A binder at this site has to cover a largely helical surface that mixes aromatic and aliphatic side chains with hydroxyls and charges. Burying the greasy parts sheds water, but each polar group buried with them needs a partner. The target is a DUF5678 domain-containing protein from Catenulispora, and the binder is a nanobody, numbered sequentially along its chain. All structures and binding effects here come from prediction, with none measured in a laboratory.

Target: MITEPLPPLLAAVEHELTRQREEFATRYGMDLDLVAVVDEEAGTVVIAGECLKSWGPRTVLEARISRAGLRSETHAPDMLIVVYPASDQDPA

Starting nanobody, the first lead: QVQLVESGGGLVQAGGSLKVSCAASGRTSSLPIMAWFRQAPGKEREFVSGIFWDGYTYYADSVKGRFTISRDNTKNTVSLQMDSLKPEDTAVYYCAANSFSYDSSGRPTFKDYWGQGTQVTVSS

## Round 1

Ala97Lys+Phe100Glu edits CDR3, where Ala97 grazes the target's Trp55 and Phe100 rests on its Tyr28 and Met30. The variant is predicted to bind far less tightly than the current lead and is dropped. No reliable pose emerges. Two new charges near a nonpolar surface may be costly, but neither can be blamed individually.

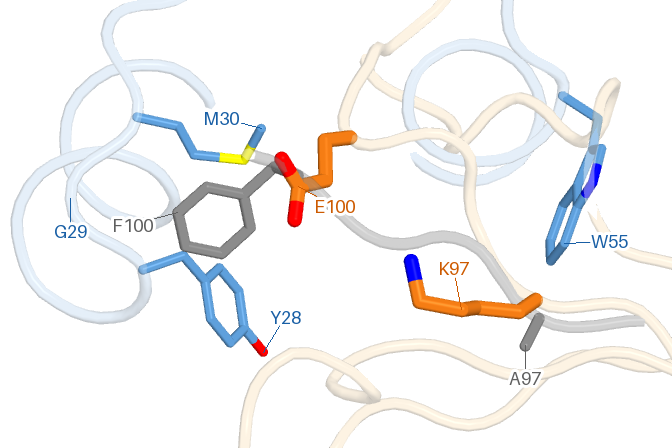
Ala97Lys+Phe100Glu, laid onto the earlier pose near target Tyr28, Met30 and Trp55, with old side chains gray, new ones orange and target residues blue. Dashes in these pictures mark polar contacts in a single prediction; the text counts only contacts that most of the models share.

## Round 2

Trp53Ile replaces a CDR2 ring that packs against and hydrogen-bonds to the target's Tyr28. According to the prediction, the binder holds the target better, and this becomes the current lead. Ile53 only brushes Tyr28, while binder Phe37 gains contact with target Thr59. Removing bulk may let the rest of the interface settle.

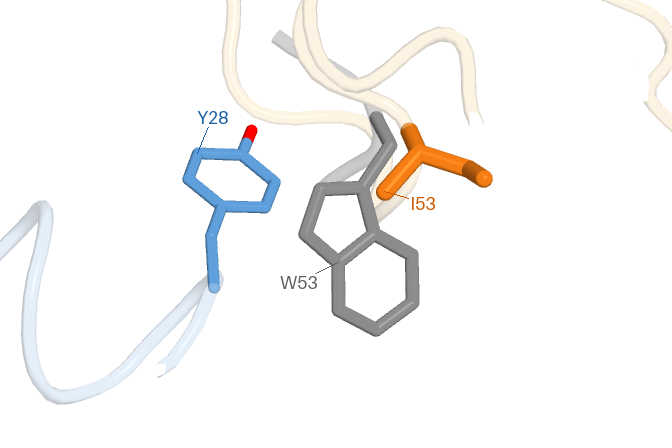
Trp53Ile beside target Tyr28.

## Round 3

Ala96Pro changes a small CDR3 residue lying against the target's Trp55. The modelled interaction suffers badly, so alanine stays. Proline still touches Trp55, but binder Asn98 loses its packing on target Gly56. Proline's constrained backbone and missing amide hydrogen may distort the base of the loop.

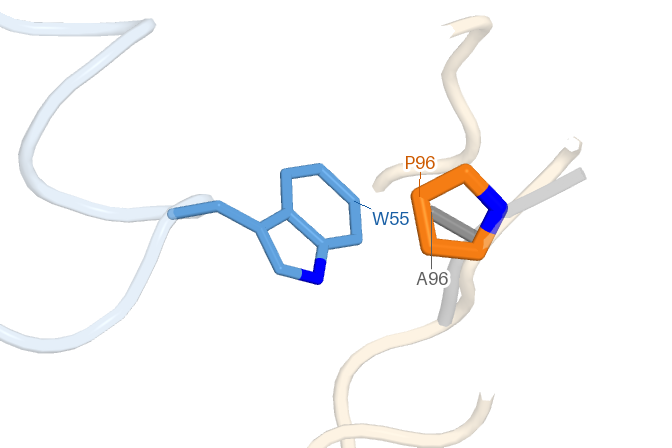
Ala96Pro beside target Trp55.

## Round 4

Pro108Leu alters a CDR3 contact with the target's Met30. The complex is predicted to be tighter, and the edit joins the current lead. Leucine keeps that contact, and binder Asn98 trades packing on target Gly56 for a hydrogen bond to its backbone. A freer loop or a better fit against methionine could explain the gain.

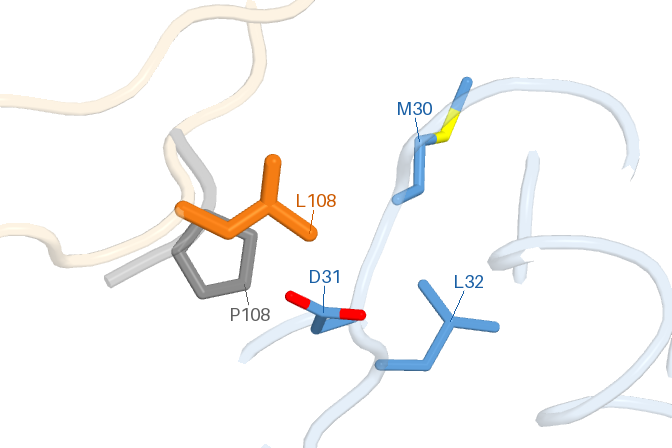
Pro108Leu near target Met30, Asp31 and Leu32.

## Round 5

Pro32Phe+Leu108Val edits CDR1 and CDR3 residues that both now lean on the target's Met30. The prediction has the binder holding the target better, and both edits are carried forward. Val108 stays on Met30, while Phe32 spans the target's Phe24, Tyr28 and Met30. An aromatic ring plausibly suits that hydrophobic cluster, though this round cannot divide the credit.

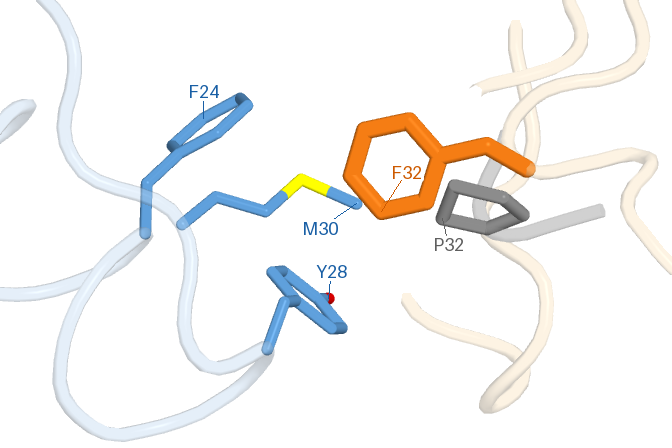
Pro32Phe among target Phe24, Tyr28 and Met30.

## Round 6

Phe110Leu replaces a CDR3 ring that touches the target's Met30, Leu32, Cys51, Ser54 and Pro57. The computed interaction suffers greatly, and the edit is discarded. Leucine loses Met30 and Leu32, suggesting that it fills this broad hydrophobic patch less completely.

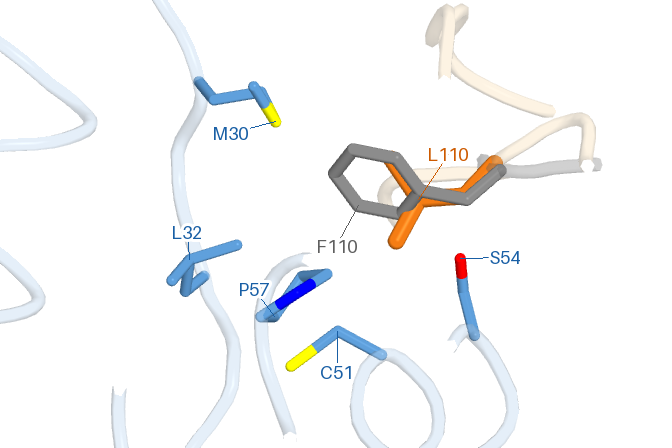
Phe110Leu with target Met30, Leu32, Cys51, Ser54 and Pro57.

## Round 7

Phe32Tyr+Phe110Val changes the ring on the target's Phe24, Tyr28 and Met30 along with the ring stretching from its Met30 to Pro57. Predicted binding is far weaker than the current lead's, so neither edit is kept. Tyr32 loses Phe24, and Val110 touches only Ser54. Valine's short reach fits the previous round, but tyrosine's hydroxyl may also contribute.

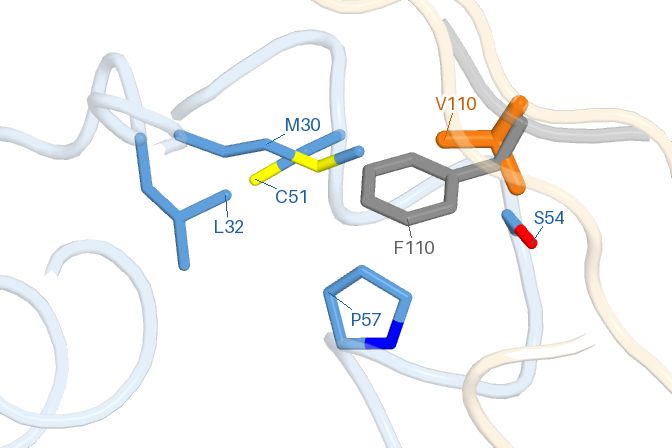
Phe110Val with target Met30, Leu32, Cys51, Ser54 and Pro57.

## Round 8

Asn98Glu lengthens and charges a CDR3 residue that hydrogen-bonds to the target's Ser54 and packs on its Trp55 and Gly56. According to the prediction, the binder holds the target less well, so asparagine remains. Glu98 bonds to the backbone of Trp55 and Gly56, but both it and binder Asp112 lack the former bonds to Ser54. The new bonds may not repay that loss and the burial of a charge.

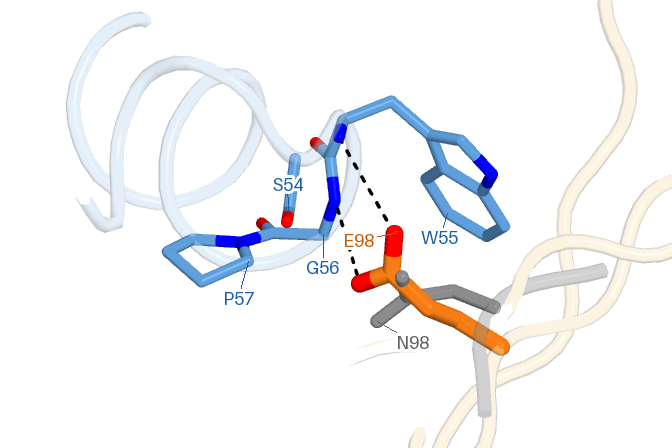
Asn98Glu near target Ser54, Trp55 and Gly56.

## Round 9

Leu31Ile swaps isomers at a CDR1 position with no persistent target contact. The modelled interaction suffers, and leucine is retained. Ile31 makes no steady contact either, but binder Asp54 loses its hydrogen bond to target Tyr28 as other bonds shift. Branching nearer the backbone may reshape the loop indirectly.

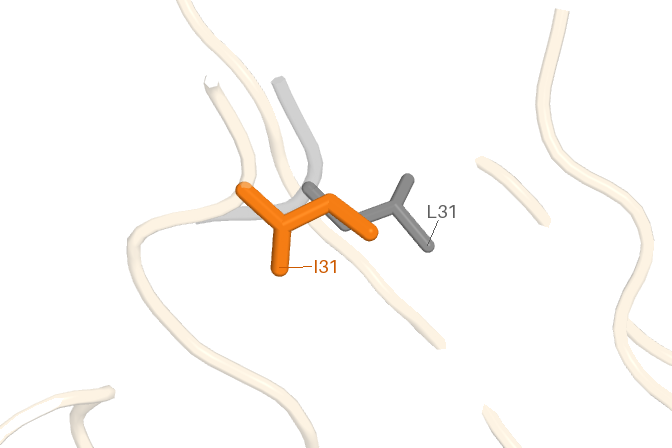
Leu31Ile, with no target residue close enough to draw.

## Round 10

Asn98Ser shortens the binder residue that meets the target's Ser54, Trp55 and Gly56. The complex is predicted to be much weaker, and the edit is set aside. Serine keeps only Trp55. Taken with the glutamate result, this suggests that asparagine has the length and polarity needed to engage Ser54.

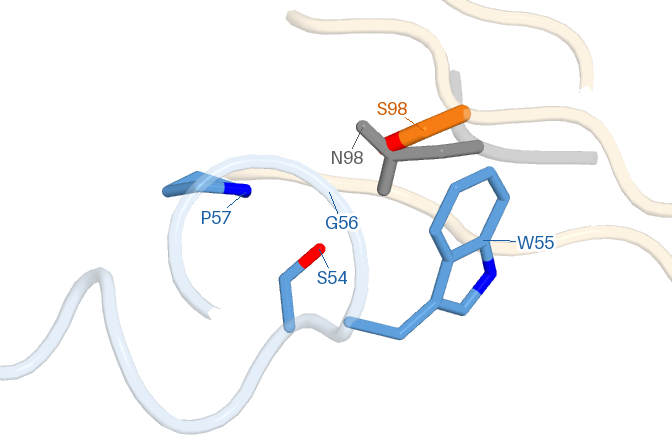
Asn98Ser near target Ser54, Trp55 and Gly56.

## Round 11

Thr109Ile removes a hydroxyl from a CDR3 residue with no lasting target contact. The prediction leaves the binder about as good at holding the target, and the current lead stands. Isoleucine also finds no steady partner, so its added hydrophobic surface probably has nothing to offer the interface.

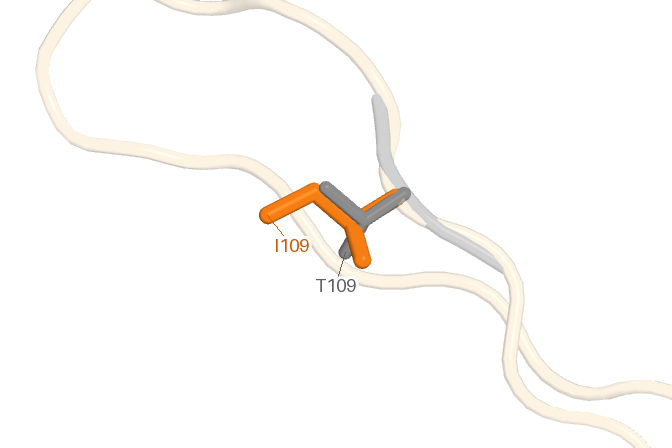
Thr109Ile, with no target residue near enough to show.

## Round 12

Phe32Pro restores the original CDR1 residue in place of the ring on the target's Phe24, Tyr28 and Met30. The computed interaction suffers heavily, so phenylalanine stays. Proline reaches only Met30. Because Val108 is unchanged, this isolates the value of Phe32, which probably lies in covering the target's aromatic pair.

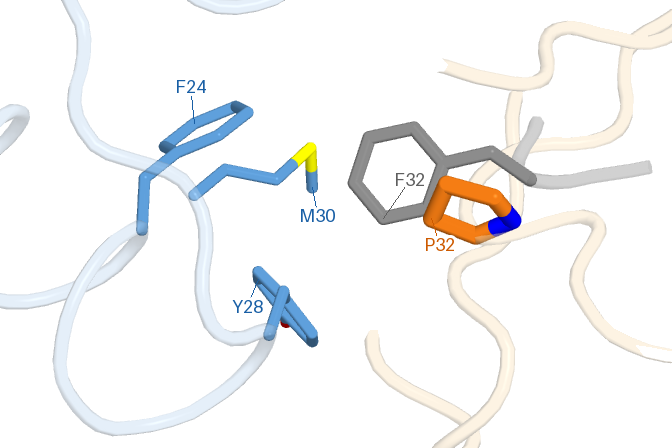
Phe32Pro among target Phe24, Tyr28 and Met30.

## Round 13

Tyr58Phe takes the hydroxyl from a CDR2 residue that hydrogen-bonds to the target's Thr59 and packs on its Thr59 and Val60. The variant is predicted to bind far less tightly and is dropped. The packing survives, but the bond is gone. The hydroxyl therefore seems important, and a new salt bridge from binder Arg107 to target Asp33 does not make up the loss.

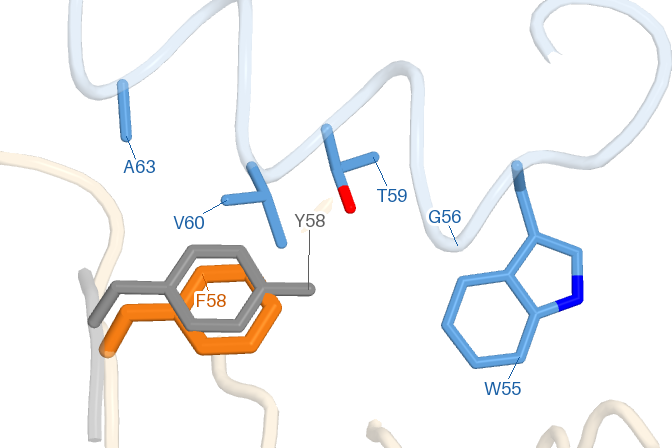
Tyr58Phe near target Thr59, Val60 and Ala63.

## Round 14

Phe52Ala removes a CDR2 ring seated against the target's Phe24, Tyr28 and Val60. According to the prediction, the binder becomes much worse at holding the target, and the ring is kept. Alanine merely grazes Tyr28, and binder Tyr58 loses its bond to target Thr59. Phe52 likely both fills hydrophobic space and steadies nearby contacts.

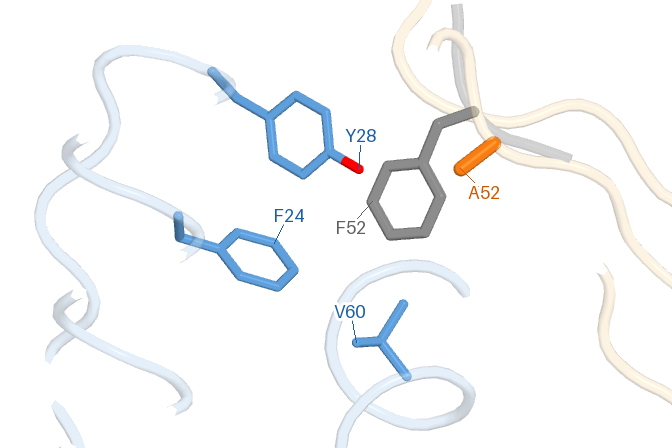
Phe52Ala with target Phe24, Tyr28 and Val60.

## Round 15

Ile33Val trims one carbon from a CDR1 side chain lying over the target's Trp55 and Gly56. The modelled interaction suffers sharply, so isoleucine remains. Valine loses Gly56, and binder Phe32 slips off target Tyr28. Since glycine has no side chain, the binder probably needs isoleucine's reach to meet the helix there.

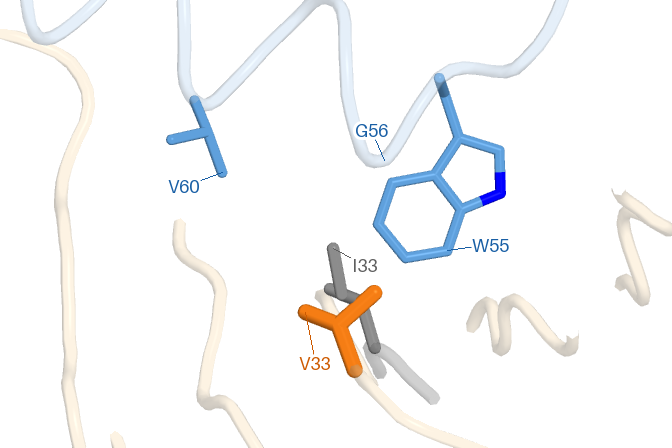
Ile33Val near target Trp55, Gly56 and Val60.

## Round 16

Ile33Arg puts a long, charged side chain at the same binder contact with the target's Trp55 and Gly56. Predicted binding is far weaker, and the edit is discarded. The variant has no dependable pose from which to read contacts. Arginine is plausibly too large and too polar for what seems a snug, nonpolar space.

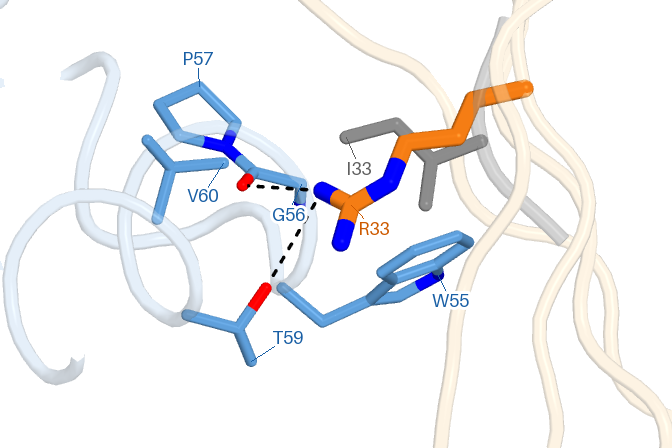
Ile33Arg near target Trp55, Gly56 and Val60.

## Round 17

Asn98Glu+Phe110Leu replaces the amide bonded to the target's Ser54 and the ring covering its Met30, Leu32, Cys51, Ser54 and Pro57. The prediction makes the binder worse at holding the target, and the current lead stands. Glu98 again bonds to the backbone of target Trp55 and Gly56, while Leu110 keeps Met30 but misses Leu32. The loss is milder than with Phe110Leu alone, so the effects do not simply add, perhaps because glutamate repositions the loop.

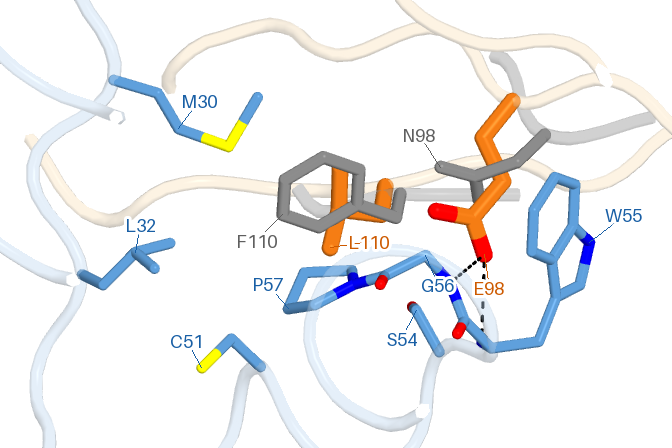
Asn98Glu+Phe110Leu near target Met30, Leu32, Ser54, Trp55 and Gly56.

## Round 18

Tyr58His puts a smaller polar ring in place of the binder tyrosine that bonds to the target's Thr59 and touches its Val60. The computed interaction suffers greatly, and tyrosine stays. Histidine keeps Val60 but loses Thr59 altogether. As with phenylalanine, the likely problem is that no hydrogen-bonding group reaches the threonine.

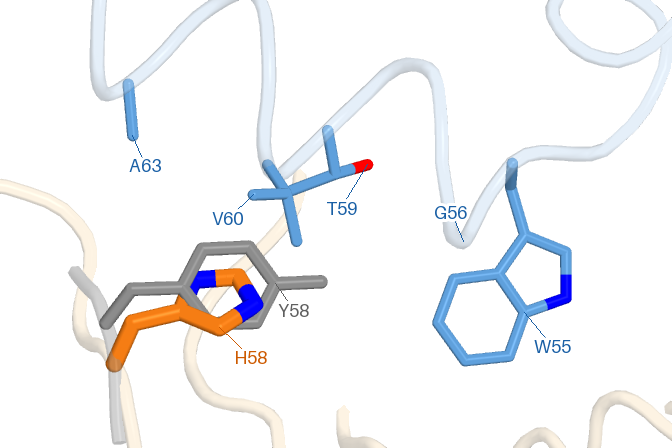
Tyr58His near target Thr59, Val60 and Ala63.

## What the target wants

The best design is the lead from round 5, which differs from the start by Pro32Phe+Trp53Ile+Pro108Val. It is predicted to bind far better than the starting nanobody, with a confidently modelled interface.

Final sequence: QVQLVESGGGLVQAGGSLKVSCAASGRTSSLFIMAWFRQAPGKEREFVSGIFIDGYTYYADSVKGRFTISRDNTKNTVSLQMDSLKPEDTAVYYCAANSFSYDSSGRVTFKDYWGQGTQVTVSS

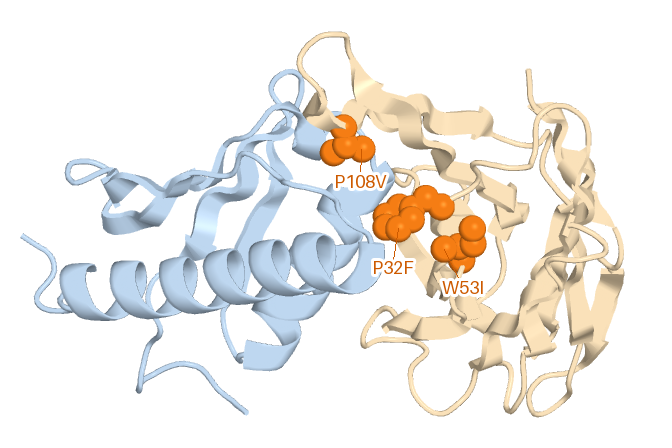
The final complex, with the target pale blue, the binder pale orange and the side chains that differ from the start as orange spheres.

The predictions favor broad hydrophobic coverage. Phenylalanines at binder positions 32 and 52 cover the target's Phe24 and Tyr28, and another at 110 spans its Met30, Leu32, Cys51 and Pro57. Beside Tyr28, binder position 53 does better with isoleucine than tryptophan. Position 108 meets Met30 with an aliphatic side chain, although valine's advantage over leucine is not established. The target's Trp55 is surrounded by binder Ile33, Ala35, Phe37, Ala96 and Trp114, with isoleucine's full length preferred at 33.

The favored polar contacts are precisely placed, with binder Tyr58 bonding to target Thr59 and binder Asn98 to target Ser54. Binder Asp112 also bonds to Ser54, Asp54 pairs with target Arg27, and Asp61 bonds to target Ser66, though these three aspartates are never edited.

The predictions argue against shrinking binder residues 32, 33, 52, 98 or 110, losing the hydroxyl at 58, placing proline at 96, or adding charge near the target's Trp55. Even a position without direct contact, such as binder Leu31, cannot be assumed free to change.